Student: The target is a mitochondrial import inner membrane translocase subunit from Flustrina.

Target sequence: MDHATQFRDLMMMYNKITENCFNSCVYDMNQRKLNNSEAMCTHNCFWKHLQSNNRLMIIFSELQAKKQENSLREQEIQMQKIVASQNQSEPSPT

Starting binder: PTPFEIAYEESMKKLEGAGDDPEIIKEVILEALLSLLKALLQELEEKVASSDEDSIKDRREIKFLEVRIIIMSELVGKQKAIVAN

In silico complex, binder last:
């Protein structure tokens, strides 16, 4: 995965978390600036979303590692077939 | 010059000096975004302060920028910790 794709994914996550936390935490439109309750809610909301994303990233990483392991196993099987086909007759061991 | 223009010029200088380490470049870009968000908030607050009009739209925009700044500050902090390790 290249760096441009990684940064795009980060910004998409940032925008999603921003919208979710704004909608969840900002309620007092009689004030121009965030009150202390809204600011603390935003901090807690961010950490809650980050914790959820980390759990899903761990699960995703485990699934990717298993898929890569299976792919490497398939490559090894194909390599063994190639080596076996190159040895049309084997001399006696000893 | 506007707060945005000042922040943009300072950020471009830092990016030019950042070298080729992708984690340092990411830190510099996130810091630039944070600085630009703060500059945009300052400009909006100055606009609203100079106006007799205090609309719900302007209040929503100010609060939205403040939420963006809080969350970007957390991302900058996380990236700084990665670079320090």
């Amino acid at each position: 995965m290249d760096h441009a794709t990684q940064f795009r994914d980060l910004m998409m996550m940032y925008n999603k978390i921003t919208e979710n936390c704004f909608n969840s935490c900002v309620y007092d439109m009689n004030q121009r600036k965030l009150n202390n309750s809204e600011a603390m809610c935003t901090h807690n909301c961010f950490w809650k979303h980050l914790q959820s994303n980390n759990r899903l990233m761990i699960i995703f990483s485990e699934l990717q590692a298993k898929k890569q392991e299976n792919s490497l196993r398939e490559q090894e099987i194909q390599m063994q077939k190639i080596v076996a086909s190159q040895n049309q007759s084997e001399p006696s061991p000893t | 010059p506007t707060p945005f223009e000042i922040a943009y010029e300072e950020s471009m200088k830092k990016l030019e000096g950042a070298g080729d380490d992708p984690e340092i470049i990411k830190e510099v870009i996130l810091e630039a975004l944070l600085s630009l968000l703060k500059a945009l908030l300052q400009e909006l607050e100055e606009k609203v302060a100079s106006s007799d009009e205090d609309s719900i739209k302007d209040r929503r925009e100010i609060k939205f920028l403040e939420v963006r700044i809080i969350i970007m500050s957390e991302l900058v902090g996380k990236q700084k910790a990665i670079v320090a390790n």

Tutor: Every structure and binding outcome here comes from computation, not measurement.

Student: The first mutant is K63A. Binder Lys63 touches the target's Val26, Met29 and Arg32 through Leu34, hydrogen-bonds to the backbone of Asp28 and Lys33, and forms a salt bridge with Glu38. Is the edit predicted to strengthen or weaken binding?

Tutor: To weaken it. No reliable placement emerges, probably because alanine lacks both the reach and the charge for those contacts. The starting binder remains our template.

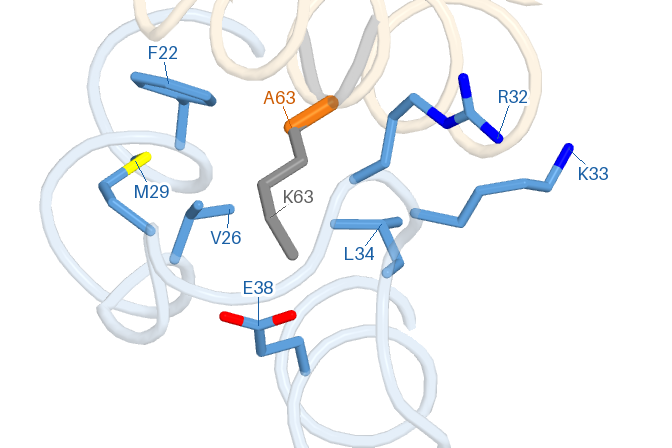
K63A (old side chain gray, new orange, target blue), overlaid on the earlier pose near target Met29, Lys33 and Glu38. The close-ups each come from a single predicted structure, whose polar contacts are dashed; the text counts only contacts that most of the models share.

Student: Ile25, in the binder's second helix, has no consistent target contact. With I25M, would the complex be more or less stable?

Tutor: More stable, as modelled, so this becomes the template. Methionine makes no consistent contact either, leaving the gain unexplained.

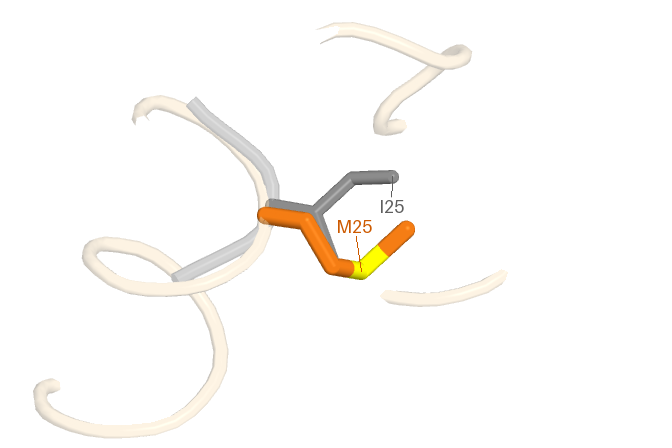
I25M, with no target residue close enough to draw.

Student: Binder Lys26 grazes target Leu10. Which direction does binding move with K26P?

Tutor: Predicted binding stays flat, and the template stands. Proline meets target Leu63, and contacts appear with target Phe60, Gln64 and Lys66, but they bring no evident benefit.

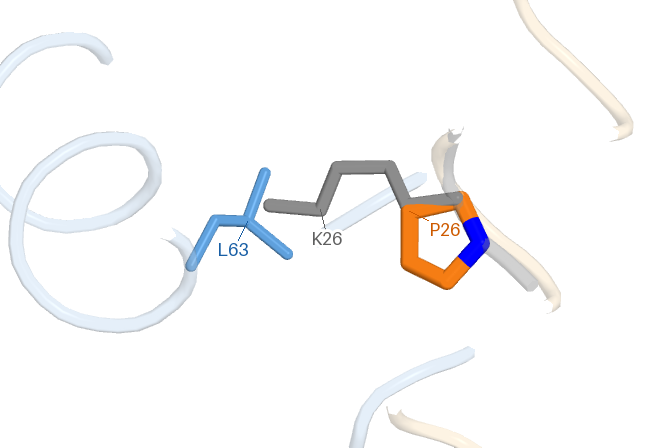
K26P near target Leu63, with the old binder overlaid on the new pose.

Student: Binder Leu33 rests against target Phe7 and Met11. Does L33Y strengthen or weaken binding?

Tutor: It is predicted to weaken it, so we keep leucine. Tyrosine retains Met11 but trades Phe7 for Tyr14; its ring may be too bulky here.

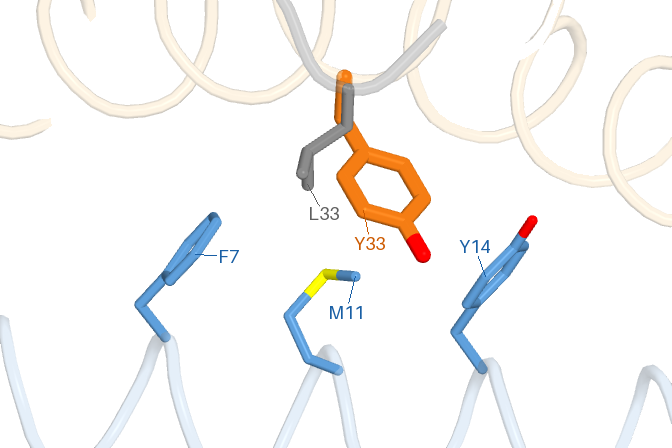
L33Y beside target Phe7, Met11 and Tyr14.

Student: Back to binder Lys63, with its backbone bonds and bridge to target Glu38. Would K63H make the complex more or less stable?

Tutor: Less stable in the model, so lysine stays. Histidine keeps much of the packing and bonds to target Gln31's backbone, but loses the original hydrogen bonds and the bridge. This loop seems to need a long, positively charged side chain.

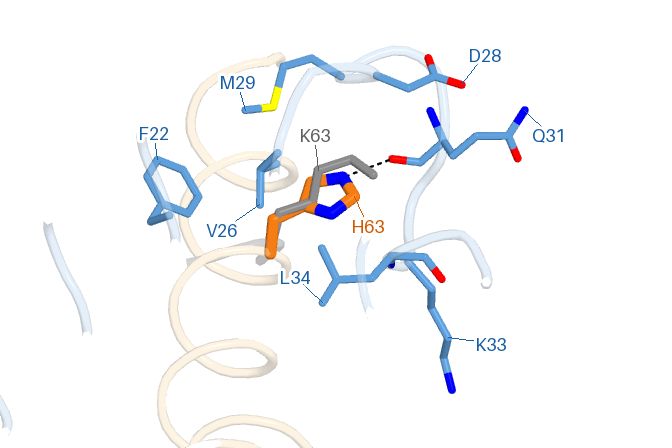
K63H among target Val26, Met29, Gln31 and Leu34.

Student: Next come L30I, D54Q, E66K and I71F together. Binder Leu30 touches target Leu10, Asp54 pairs with Arg32, and Glu66 pairs with Lys33. Binder Ile71 sits among target Tyr14, Ile17, Thr18, Cys21, Thr42 and Phe46. Which way does binding move?

Tutor: Sharply downward in the prediction, and none is kept. Both salt bridges disappear, as does binder Glu45's with target Lys33. Ile30 moves to target Phe7, and Phe71 loses Thr42. Putting lysine beside a positive loop plausibly hurts, though no edit is isolated.

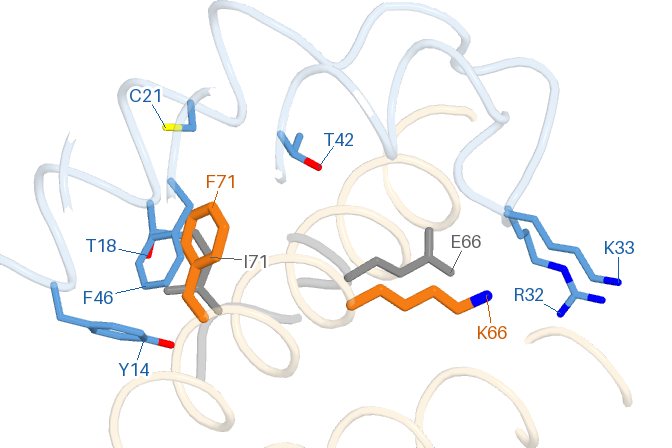
I71F and E66K, with target Tyr14, Phe46, Arg32 and Lys33.

Student: What about E45R, R60L, K63Y and M72Y? Binder Glu45 pairs with target Lys33, Arg60 touches Phe22, Lys63 holds the loop, and Met72 touches Tyr14. Stronger or weaker?

Tutor: Predicted to be much weaker, with no dependable binding arrangement, so the template stays. Losing Lys63 could contribute, as could the charge reversal near target Lys33.

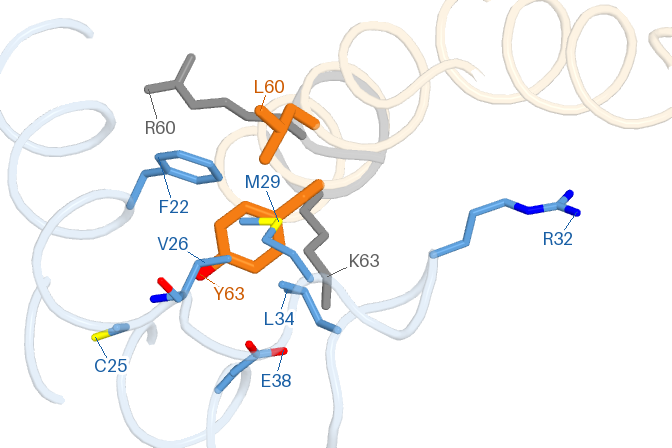
K63Y and R60L, overlaid on the earlier pose near target Phe22, Met29 and Glu38.

Student: Now E27Q, R59K, E74D and A81E. Binder Glu27 and Ala81 have no lasting contacts. Binder Arg59 bonds to target Met29's backbone and touches Arg32, while Glu74 bonds to His43 and touches Phe46 and Trp47. More or less stable?

Tutor: Computed to be more stable, and all four enter the template. Lys59 and Asp74 preserve the charges and hydrogen bonds, though Asp74 loses Trp47. Gln27 and Glu81 stay clear of the target. These contacts don't explain the gain or show which edit supplies it.

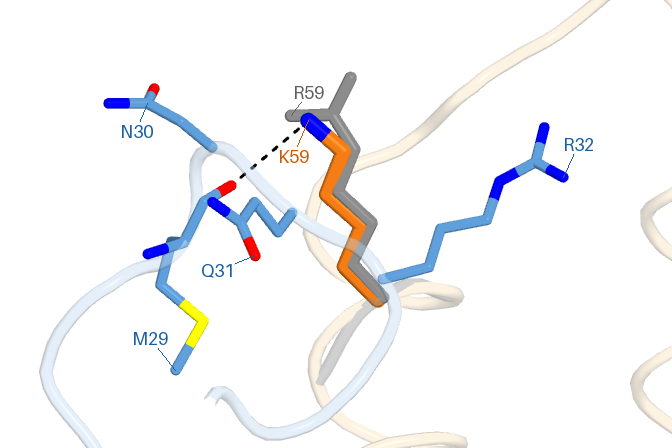
R59K beside target Met29 and Arg32, with the old binder overlaid on the new pose.

Student: Binder Val28 doesn't regularly meet the target. Where does V28D take binding?

Tutor: Downward, by prediction, so valine stays. Aspartate doesn't engage the target either. It may unsettle the binder's own helix, being a poor helix former.

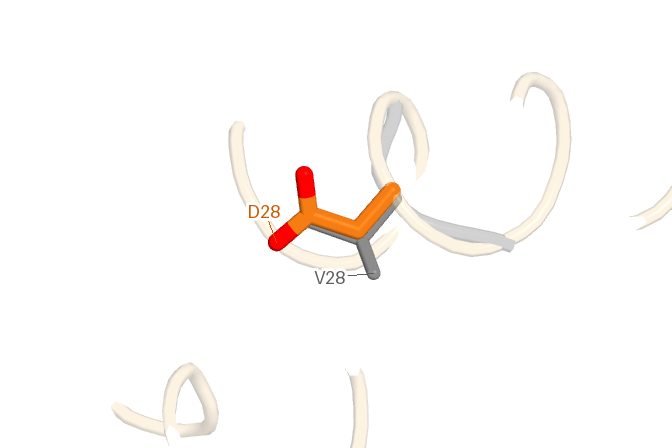
V28D, with the old binder overlaid on the new pose and no target residue close enough to draw.

Student: Binder Leu33 now touches target Met11. Does L33I strengthen or weaken binding?

Tutor: Neither; predicted binding stays about the same, and the template is unchanged. Isoleucine only brushes target Phe7 and Met11, and binder Val67 loses target Thr42. Matching leucine's size may make it easier to accommodate than tyrosine.

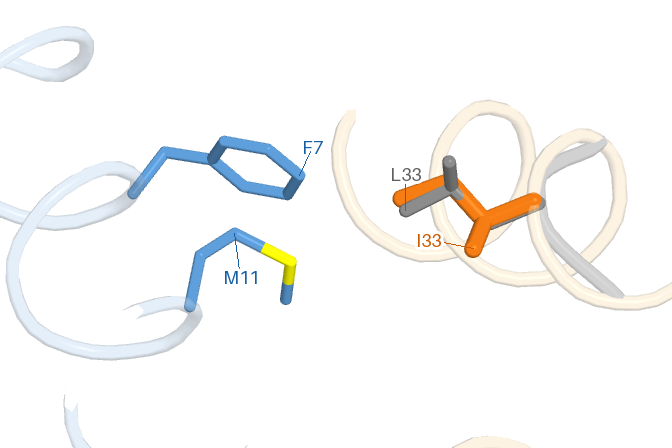
L33I near target Phe7 and Met11, with the old binder overlaid on the new pose.

Student: Consider L30R, I62V, L75Q and K78N. Binder Leu30 touches target Leu10, Ile62 touches Arg32, Leu75 touches Phe46, and Lys78 touches Trp47 and Leu50. More or less stable?

Tutor: Far less stable in the model, so none is retained. The binder repositions. Arg30, Val62 and Gln75 keep their partners, while Asn78 just grazes Leu50. Polar groups against greasy surfaces are a possible cause.

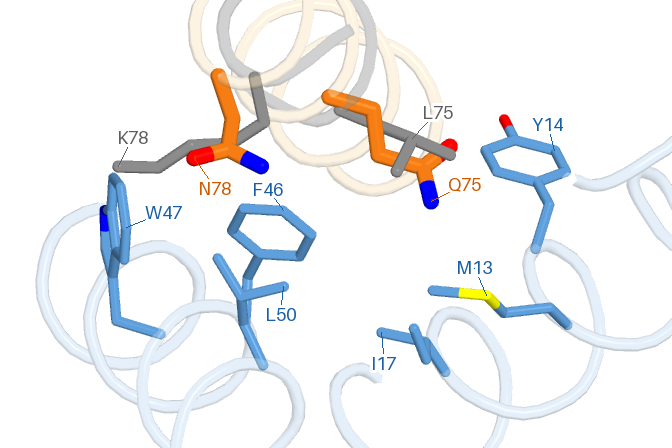
L75Q and K78N near target Phe46, Trp47 and Leu50, with the old binder overlaid on the new pose.

Student: And L30Q with L75A, replacing those same leucines against target Leu10 and Phe46? Up or down?

Tutor: Predicted binding falls steeply, and the template stands. The binder moves again: Gln30 hydrogen-bonds to target Tyr14 and Ala75 touches it, while binder Arg68 loses its bond there. At least one leucine probably matters, but these mutants can't say which.

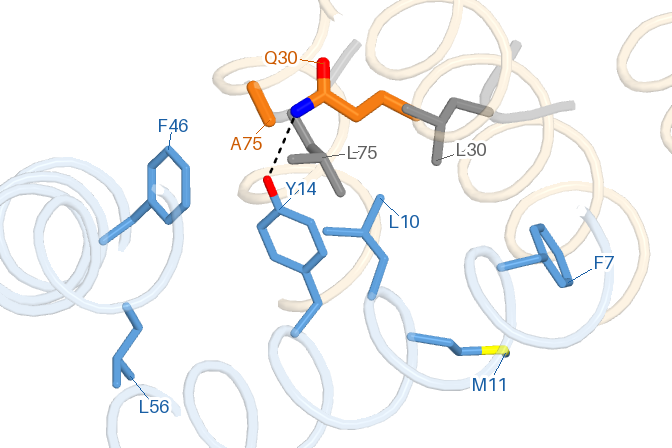
L75A and L30Q, with target Leu10, Tyr14 and Phe46.

Student: Take R60N, F64K, R68Y and D74N. Binder Arg60 touches target Phe22, and Phe64 touches Thr18, Glu19 and Phe22. Binder Arg68 bonds to target Tyr14 and Asn15, and Asp74 bonds to His43 beside Phe46. Stronger or weaker?

Tutor: Much weaker, as predicted, with no trustworthy placement, so all are dropped. Disturbing packing and hydrogen bonds along the binder's third helix is the likely cause, though the individual effects are unknown.

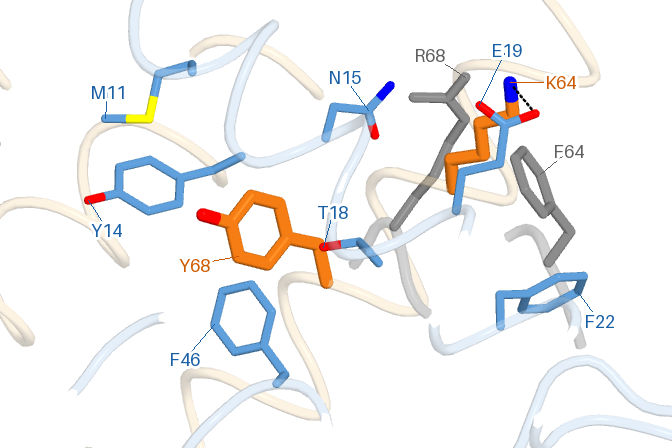
R68Y and F64K, with target Tyr14, Asn15, Thr18 and Phe22.

Student: Binder Val48 lies against target Arg32. Would V48I leave the complex more or less stable?

Tutor: About equally stable in the model, so valine stays. Isoleucine only skims Arg32, suggesting this contact matters little.

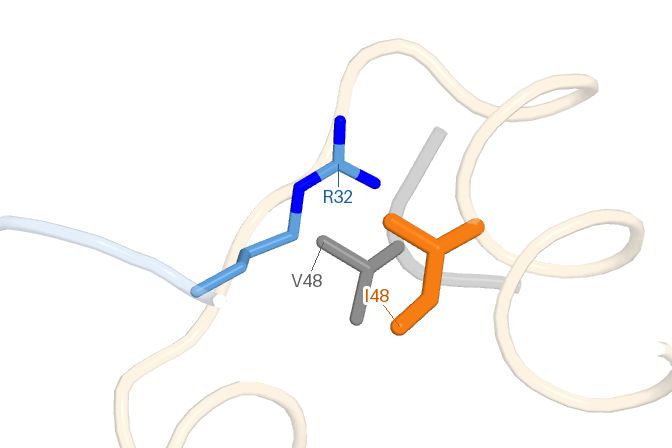
V48I beside target Arg32.

Student: Binder Lys78 lies against target Trp47 and Leu50. Which direction does binding move with K78V?

Tutor: Upward in the prediction, giving a new template. Valine meets target Met57 instead, and binder Val67 loses target Thr42. A nonpolar side chain may suit this greasy area better than a charged one.

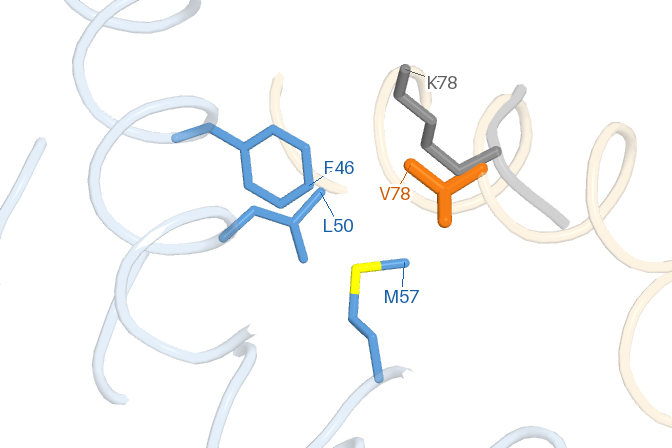
K78V near target Phe46, Leu50 and Met57, with the old binder overlaid on the new pose.

Student: In this template, binder Leu33 touches target Met79, and Leu41 has no regular contact. Do L33I and L41E together strengthen or weaken binding?

Tutor: They are predicted to strengthen it, and both are kept. Ile33 brushes target Phe7 and Leu10, while Glu41 stays off the target. The binder resettles: its Ile29 and Leu30 leave target Phe7, and its first helix brings Tyr8 against Phe7 and Met11, and Met12 against Ala4. That packing may explain the gain. L33I alone was neutral, but on an earlier template, so the credit is uncertain.

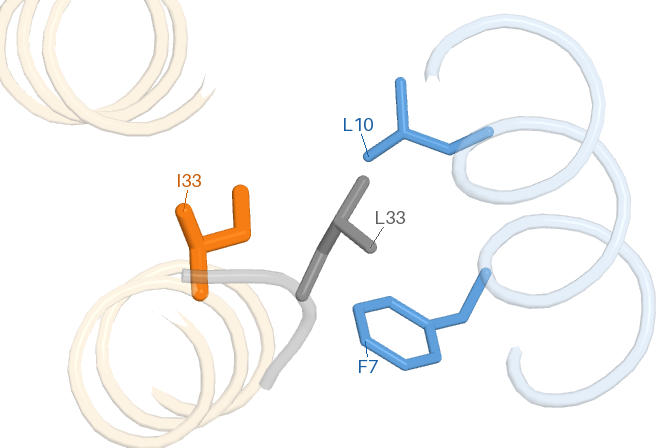
L33I near target Phe7 and Leu10, with the old binder overlaid on the new pose.

Student: Which design is best overall?

Tutor: That last mutant, carrying I25M, E27Q, L33I, L41E, R59K, E74D, K78V and A81E. It is predicted to bind far better than the start, with a confidently modelled interface.

Its sequence: PTPFEIAYEESMKKLEGAGDDPEIMKQVILEAILSLLKALEQELEEKVASSDEDSIKDKREIKFLEVRIIIMSDLVGVQKEIVAN

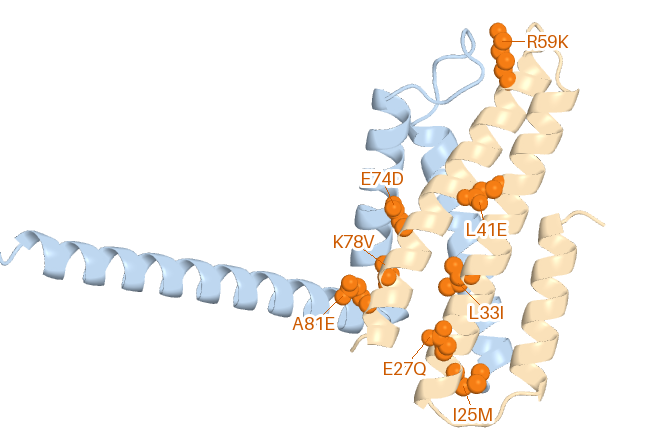
The final complex, with the target pale blue, the binder pale orange and changed side chains as orange spheres.

Student: So what does this target want?

Tutor: The predictions favor a third helix anchored by Lys63, whose long, positive side chain reaches the target's loop backbone and Glu38. Nearby, binder Lys59 and Glu66 bond to that backbone too.

Hydrophobic binder residues Phe64, Val67, Ile70 and Ile71 cover the surface around target Thr18, Phe22, Thr42 and Phe46. Binder Arg68 and Asp74 add hydrogen bonds to target Tyr14 and His43, and Val78 ends up against Trp47. Binder Tyr8, Leu15 and Leu36 surround target Phe7.

The predictions argue against replacing binder Lys63, putting a bulky ring at 33 or placing aspartate at 28. On the weaker evidence of combined edits, they also favor keeping the binder's leucines at 30 and 75 and its acidic residues facing target Arg32 and Lys33.